The target is the eukaryotic small ribosomal subunit protein uS8c: MVRVSVLNDALKSMYNAEKRGKRQVMIRPSSKVIIKFLIVMQRHGYIGEFEYVDDHRAGKIVVELNGRLNKCGVISPRFDVGVKEIEGWTARLLPSRQFGYIVLTTSAGIMDHEEARRKNVGGKVLGFFY

The starting binder is a nanobody: QVQLVESGGALVQPGGSLRLSCAASGFTSSIDRMRWYRQAPGKEREWVAAIDLRRGATTYEDSVKGRFTISRDDARNTVYLQMNSLKPEDTAVYYCAAVTPKPRRGSSVKSYQRHWGQGTQVTVSS

Folding the sequences together gives this model.
Amino acid sequence: MVRVSVLNDALKSMYNAEKRGKRQVMIRPSSKVIIKFLIVMQRHGYIGEFEYVDDHRAGKIVVELNGRLNKCGVISPRFDVGVKEIEGWTARLLPSRQFGYIVLTTSAGIMDHEEARRKNVGGKVLGFFY
Amino acid sequence: QVQLVESGGALVQPGGSLRLSCAASGFTSSIDRMRWYRQAPGKEREWVAAIDLRRGATTYEDSVKGRFTISRDDARNTVYLQMNSLKPEDTAVYYCAAVTPKPRRGSSVKSYQRHWGQGTQVTVSS
Repeated sequence: MVRVSVLNDALKSMYNAEKRGKRQVMIRPSSKVIIKFLIVMQRHGYIGEFEYVDDHRAGKIVVELNGRLNKCGVISPRFDVGVKEIEGWTARLLPSRQFGYIVLTTSAGIMDHEEARRKNVGGKVLGFFY
Repeated sequence: QVQLVESGGALVQPGGSLRLSCAASGFTSSIDRMRWYRQAPGKEREWVAAIDLRRGATTYEDSVKGRFTISRDDARNTVYLQMNSLKPEDTAVYYCAAVTPKPRRGSSVKSYQRHWGQGTQVTVSS
């Protein structure tokens, strides 16, 4: 996905809602990639609970916002990144080495850069959050 | 429970400086981060600056980078917003917010909640 996508729209909605101090945001449509990205964010406590809502279309997700998310976004195109290149990407995208996360799509699934390093897998850059 | 009181809002001329304070009280040792927001008349509230209290990392909205500095005084449980080179578009009510863990039984999912102060008025006008 090189262009504006449903993931990009979802992350923009979350960022805009968090910037305004909203308690929640609705994401429409849902997708497997969006849900997996949200799981990574939730594991690190950057968002609260989220709930899938079957609207007999592509679905909706309601996400609880908690004031921990400073920024998130998609990286386009999805550049190939090897394990040795991860640190360079963190320096480019994140405010500091230990603050925030890069999200990758790998053969072992969608995960943050710390998990990818631990599993010694590379993949493609999806986006970031901090 | 955490309570927040902002202070230091005033009328200043363009190009001037002002320091806002956000004093925290209550169960303050659990505060994960502090943030400043502002709301101009007739506009949505917007984020301005944040500080991660564990790591000391700071982040800023693009329009205030280089002009505003967020800092902390742990002994006083207070966070400051130093505002330099003020412009009329900085006119707003400024709010601080604190983010704390939610009490949760047995969950591996981290959960957090946000607490708001009541705000302090900043006016930049000649």

Residues are numbered sequentially along each chain, not by an antibody scheme. None of these binders has been made or tested, so all structures and binding effects are predictions.

The site includes the target's L65–L69 loop and neighbouring N70, which meet the nanobody's CDR1 and CDR3. Target residues E18–K22 face the framework and binder arginines R35 and R114. CDR3 also reaches target Q42–G45, while CDR2 sits against target Q98, F99 and Y130. Each design below modifies the working design, the best so far, which at first is the starting nanobody.

## Design 1: positions 33, 55 and 99

The R33→F/R55→G/V99→Y variant's engagement with the target likely fades. In the working design, binder R33 and R55 hydrogen-bond to the backbones of target R68 and Q98, respectively, and binder V99 rests on target G67 and R68. Phenylalanine and glycine offer no side-chain hydrogen bonds, and tyrosine may crowd the loop. The variant cannot be placed reliably, however, so its contacts are unknown, and it is dropped.

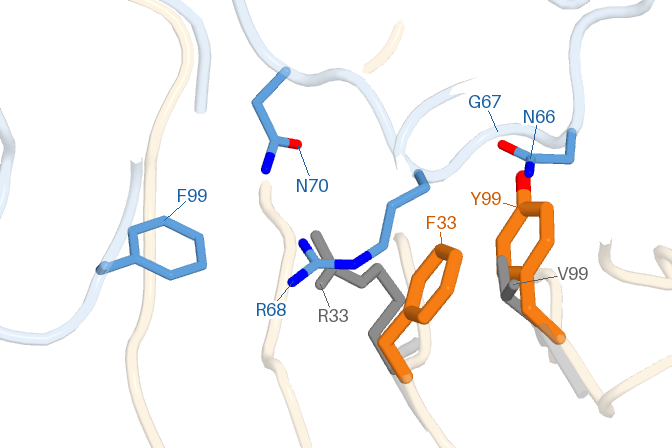
R33→F and V99→Y near target G67, R68 and N70, with old side chains gray, new ones orange and target residues blue. The close-ups each come from a single predicted structure, whose polar contacts are dashed; the discussion ignores those that don't recur across predictions.

## Design 2: positions 32, 50 and 109

Engagement of the target by the D32→L/A50→G/V109→L variant is predicted to stay about the same. Binder position 32 gives up its salt bridge to target R68, and position 50 its faint contact with target N70. Leucine at 109 lies against target Q42, as valine does. Elsewhere, binder R114 gains contact with target N66, while binder K110 leaves target G45. The salt bridge thus seems dispensable here, but the working design stands.

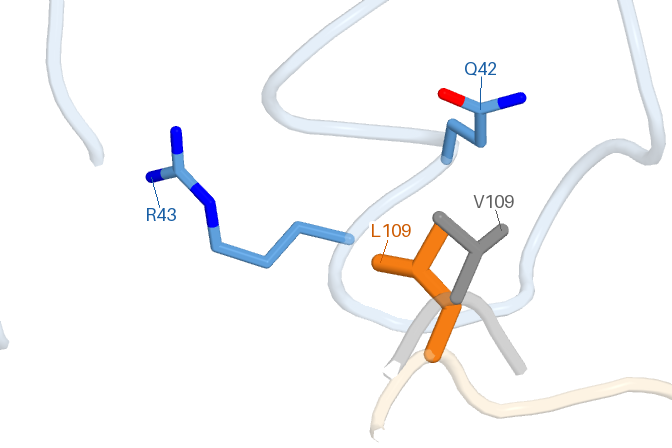
V109→L beside target Q42 and R43.

## Design 3: positions 32, 52 and 112

D32→G/D52→Q/Y112→D is likely a large setback, with no dependable binding pose. Besides removing the salt bridge at 32, it alters binder D52, which touches target F99, and binder Y112, which spans target G45, N66 and R68. A short, charged aspartate probably cannot cover the surface that the tyrosine ring does. None of the three is kept.

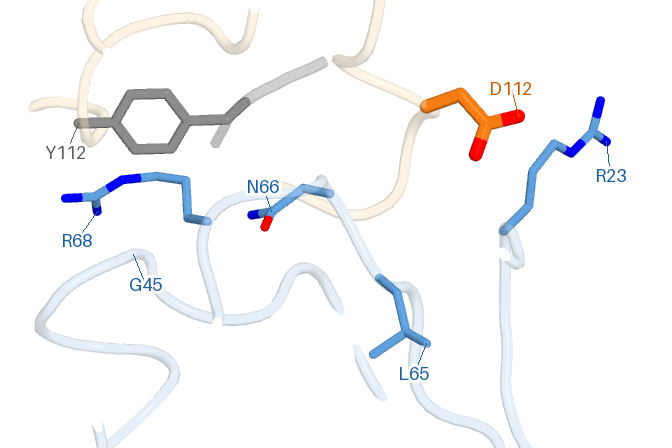
Y112→D, overlaid on the working design's pose, near target G45, N66 and R68.

## Design 4: positions 33, 99 and 110

The R33→Y/V99→Y/K110→I variant's engagement with the target likely fades sharply. Binder R33 and V99 both lean on target R68, and binder K110 on target G45. Two added rings may be too much bulk around that arginine, although the modelled complex is too uncertain to show this. The variant is set aside.

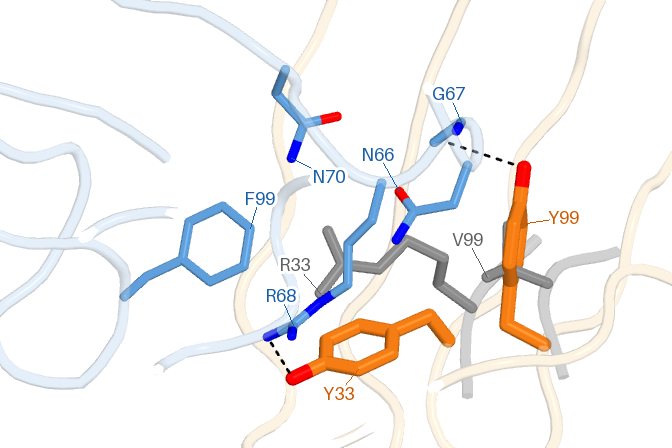
R33→Y and V99→Y around target G67, R68 and N70.

## Design 5: positions 33, 99 and 110 again

Engagement by the R33→P/V99→I/K110→P variant is expected to persist roughly unchanged. Proline at 33 loses the backbone hydrogen bond and only grazes target G67 and R68. Isoleucine at 99 keeps valine's contacts, perhaps because both branch close to the backbone, and proline at 110 meets target R43 as well as G45. Binder D32 loses its salt bridge and binder T59 its contact with target Y130. With no net gain, the working design stays.

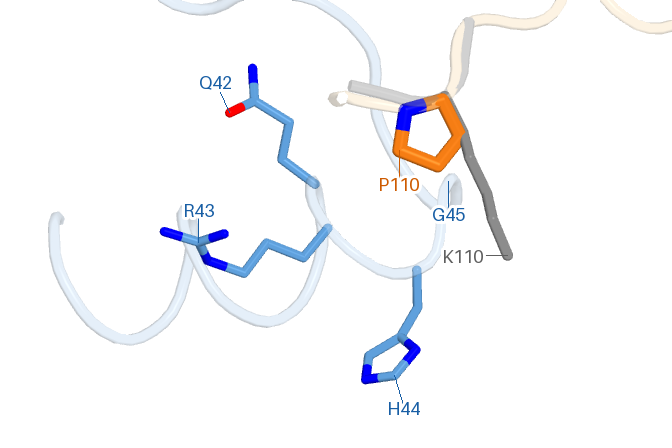
K110→P beside target Q42 through G45.

## Design 6: position 114

R114→Q is likely a setback. Binder R114, in CDR3, forms a salt bridge with target E18, hydrogen-bonds to the backbone of target K22 and lies across target G21 and G67, linking two parts of the site. Glutamine is shorter and neutral, so it cannot form the salt bridge and may not span the gap. The variant has no trustworthy pose, and arginine stays.

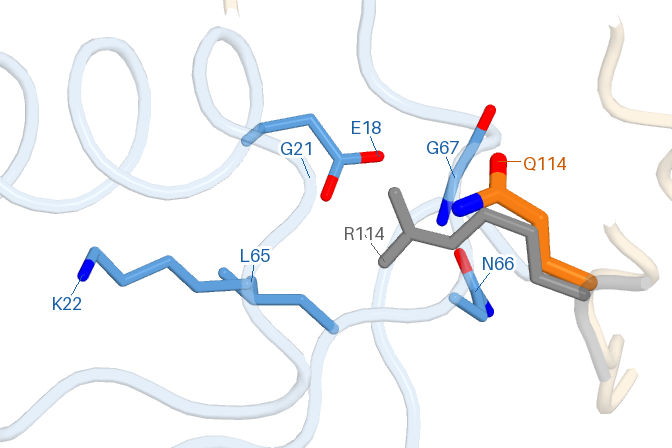
R114→Q among target E18, G21, K22 and G67.

## Design 7: positions 99, 109 and 110

The V99→F/V109→I/K110→I variant's engagement likely falls steeply, and its position on the target is unresolved. The original CDR3 residues touch target G67 and R68, Q42, and G45, respectively. Extra hydrophobic bulk helps only where it fits, and a ring at 99 may not, though its effect is not isolated here. All three replacements are discarded.

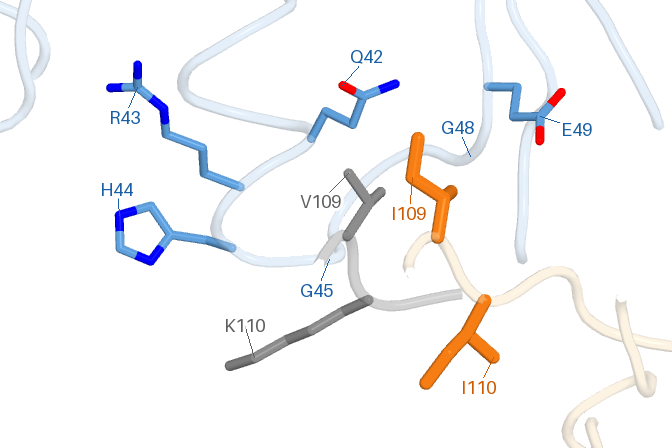
V109→I and K110→I near target Q42 through G45.

## Design 8: positions 52, 99 and 114

Engagement by the D52→W/V99→L/R114→H variant is predicted to wane greatly. Histidine lacks the reach and steady charge that binder R114 brings to target E18. Tryptophan adds bulk beside target F99, and leucine changes the shape facing target G67 and R68. Without a reliable pose, any of these could be responsible, and none is carried forward.

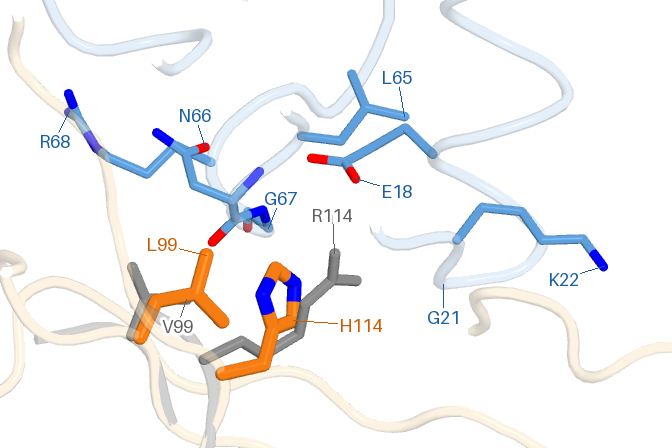
R114→H and V99→L, overlaid on the working design's pose, near target E18, G67 and R68.

## Design 9: position 112

Y112→I is likely a major setback, leaving no credible placement. Isoleucine is hydrophobic, but lacks the long, flat side chain that tyrosine lays over target G45, N66 and R68. Because this replacement comes alone, it suggests that hydrophobicity is not enough at this position. Tyrosine is retained.

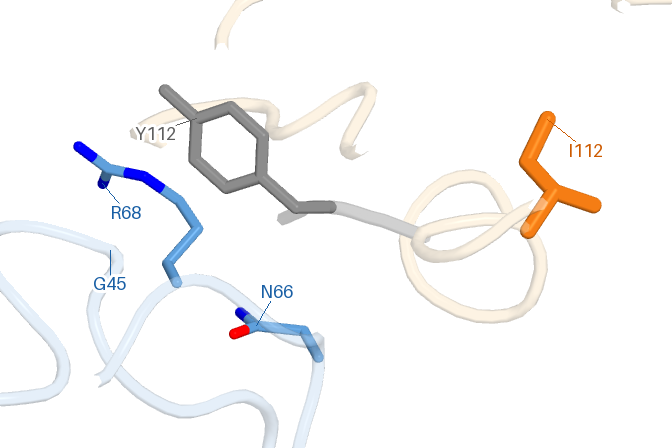
Y112→I, overlaid on the working design's pose, against target G45, N66 and R68.

## Design 10: positions 32, 99 and 113

The D32→Q/V99→Q/Q113→E variant's engagement likely weakens greatly. It neutralizes a salt-bridge partner of target R68, makes the valine contact with target G67 and R68 polar, and adds a charge where binder Q113 brushes target N66. Burying an amide at 99 without hydrogen-bond partners could be costly, but the new contacts cannot be determined. The working design is unchanged.

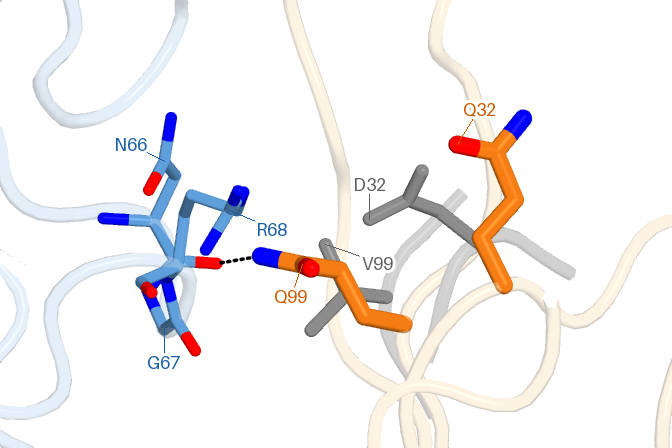
V99→Q and D32→Q by target N66, G67 and R68.

## Design 11: position 59

Engagement of the target by the T59→L variant is predicted to intensify. Threonine at this CDR2 position rests only on target Y130, whereas leucine also reaches target N70 and F99. A longer, nonpolar side chain plausibly fills the space beside the two aromatic rings and shields them from water. This variant becomes the working design.

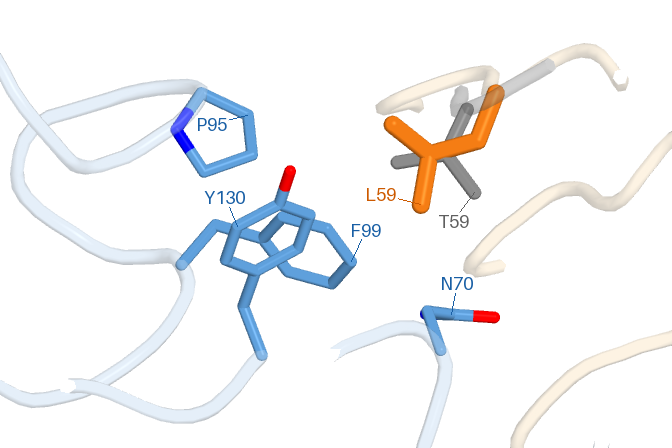
T59→L among target N70, P95, F99 and Y130.

## Design 12: positions 55, 59 and 114

R55→L/L59→Y/R114→Y is likely a large setback. Leucine cannot reproduce binder R55's hydrogen bond to the backbone of target Q98. Tyrosine at 59 may overfill the space beside target F99 and Y130, and at 114 it offers no charge to target E18. No firm pose emerges to separate these explanations, and the variant is dropped.

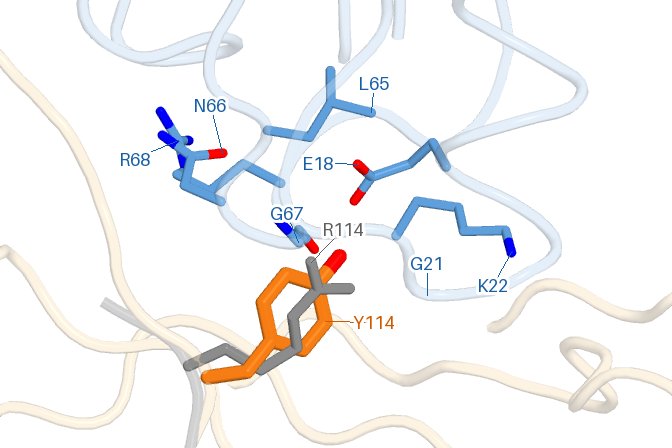
R114→Y, overlaid on the working design's pose, near target E18, G21 and K22.

## Design 13: positions 57, 99 and 114

The A57→I/V99→Y/R114→Y variant's engagement likely fades severely, and its pose is uncertain. Binder A57 touches target F99, while binder V99 and R114 both lie on target G67. Losing the arginine is a plausible cause, given design 6, and two tyrosines may also crowd each other. The working design still carries only T59→L.

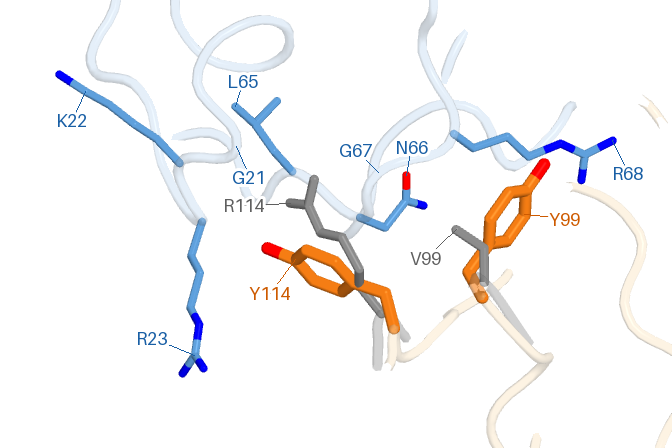
R114→Y and V99→Y near target G21, G67 and R68.

## Design 14: positions 33, 57 and 110

Engagement by the R33→F/A57→V/K110→Q variant is expected to strengthen. Phenylalanine at 33 settles against target N70, giving up a backbone hydrogen bond but removing a positive charge close to target R68. Valine at 57 keeps alanine's contact with target F99 and offers more nonpolar surface. Position 110, which in the working design rests on target H44, now just skims target G45. Binder R114 adds a hydrogen bond to the backbone of target G21, and binder V109 leaves target Q42.

Reduced repulsion and fuller packing may both contribute, and all three replacements are carried forward. R33→F also appears in design 1, a reminder that a group's outcome is no verdict on each member.

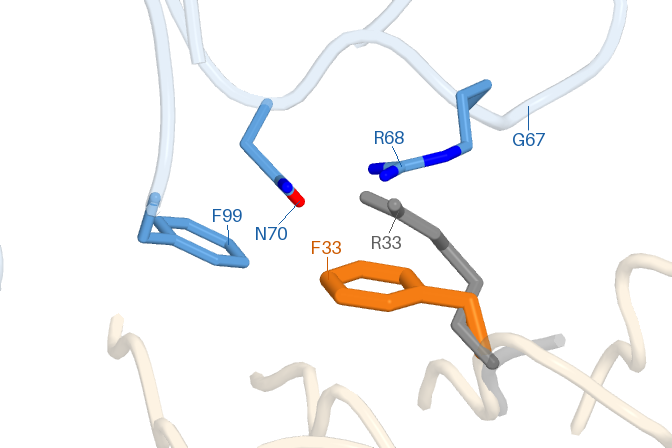
R33→F near target R68 and N70.

## Design 15: positions 35, 110 and 114

R35→Y/Q110→H/R114→L is likely a severe setback, with no well-defined complex. Binder Q110 has little contact to lose, but binder R35 and R114 both pair with target E18 and hydrogen-bond to the target backbone, R35 at G67 and L69, and R114 at G21 and K22. Removing both arginines probably dismantles this polar network. The variant is rejected.

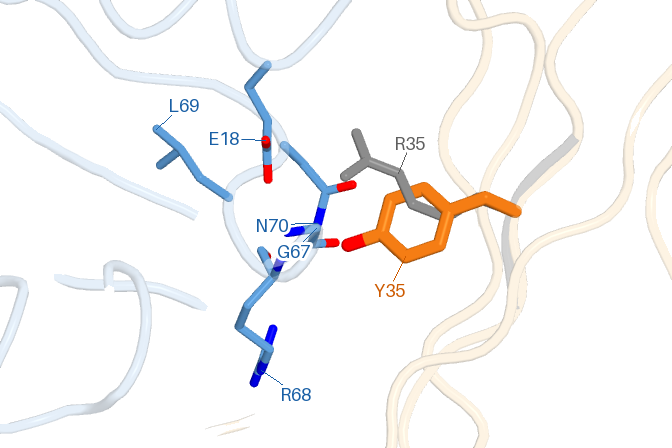
R35→Y, overlaid on the working design's pose, near target E18, G67 and L69.

## Design 16: positions 108, 109 and 113

The S108→I/V109→I/Q113→E variant's engagement with the target likely intensifies. Beforehand, binder S108 has no consistent contact and binder V109 rests on target R43. Afterwards, both isoleucines only graze that arginine, and position 113 still just brushes target N66. These light contacts do not explain the gain. Binder Q110, however, acquires a backbone-to-backbone hydrogen bond with target G45, so CDR3 may sit more favorably. All three replacements join the working design.

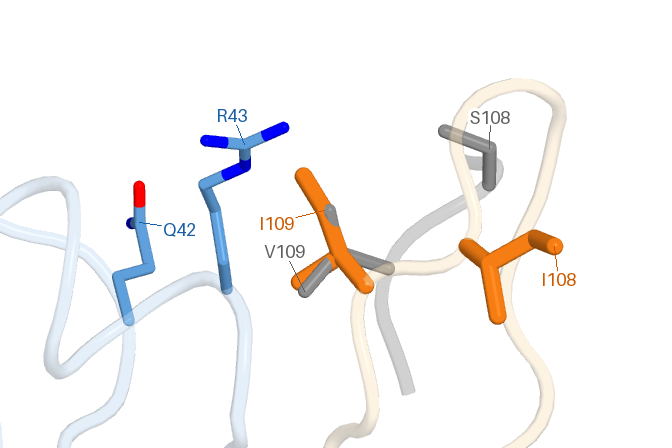
V109→I and S108→I beside target Q42 and R43.

## Design 17: position 112

Engagement by the Y112→W variant is predicted to wane sharply. Tryptophan touches target G45, N66 and R68, just as tyrosine does. Binder R35 even regains a salt bridge with target E18, and binder E44 a contact with target R20, both absent from the working design. Yet the backbone bond between binder Q110 and target G45 disappears, perhaps because the larger ring displaces the loop. Tyrosine stays.

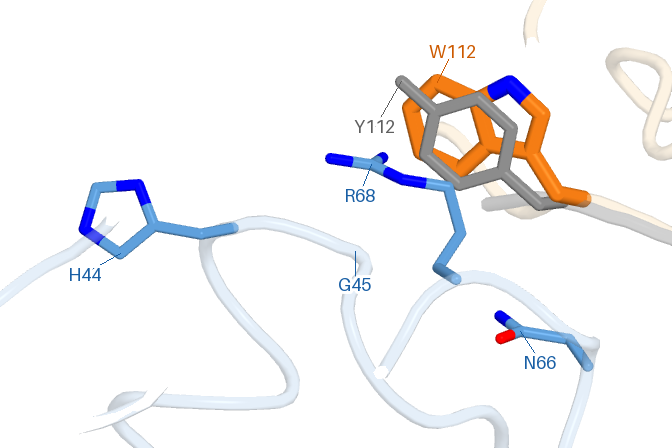
Y112→W against target H44, G45, N66 and R68.

## What the target wants

The best design overall is design 16, which carries R33→F/A57→V/T59→L/S108→I/V109→I/K110→Q/Q113→E. It is predicted to engage the target far better than the starting nanobody, and its interface is modelled with confidence.

Its sequence is: QVQLVESGGALVQPGGSLRLSCAASGFTSSIDFMRWYRQAPGKEREWVAAIDLRRGVTLYEDSVKGRFTISRDDARNTVYLQMNSLKPEDTAVYYCAAVTPKPRRGSIIQSYERHWGQGTQVTVSS

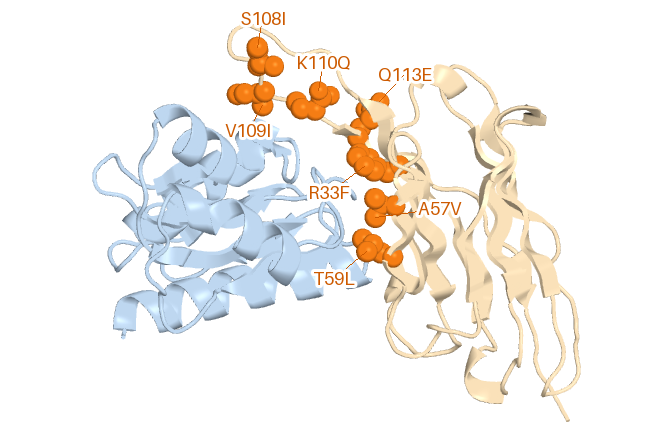
The final complex, with the target pale blue, the binder pale orange and side chains that differ from the start as orange spheres.

The predictions favor keeping two CDR3 anchors: arginine at 114, to reach target E18 and the nearby backbone, and tyrosine at 112, to cover target G45, N66 and R68. They also appear to favor a loop shape that lets the backbone at binder position 110 bond to target G45. Binder R35 supports the interface at target G67 and N70, while framework residues Y37, E44, W47 and W116, never varied here, hold target K19–K22.

Around target F99 and Y130, the predictions favor moderately sized nonpolar side chains. Leucine at 59, which in the final model also touches target P95, is the one gain traced to a single replacement. Valine at 57 is favored only as part of a group, as is an uncharged phenylalanine at 33, which ends up against target R68.

The predictions argue against replacing binder R114, or exchanging binder Y112 for either a smaller side chain or tryptophan. At binder position 99, valine or isoleucine looks safest against target G67: every design with an aromatic residue, leucine or glutamine there fares worse, though always alongside other replacements.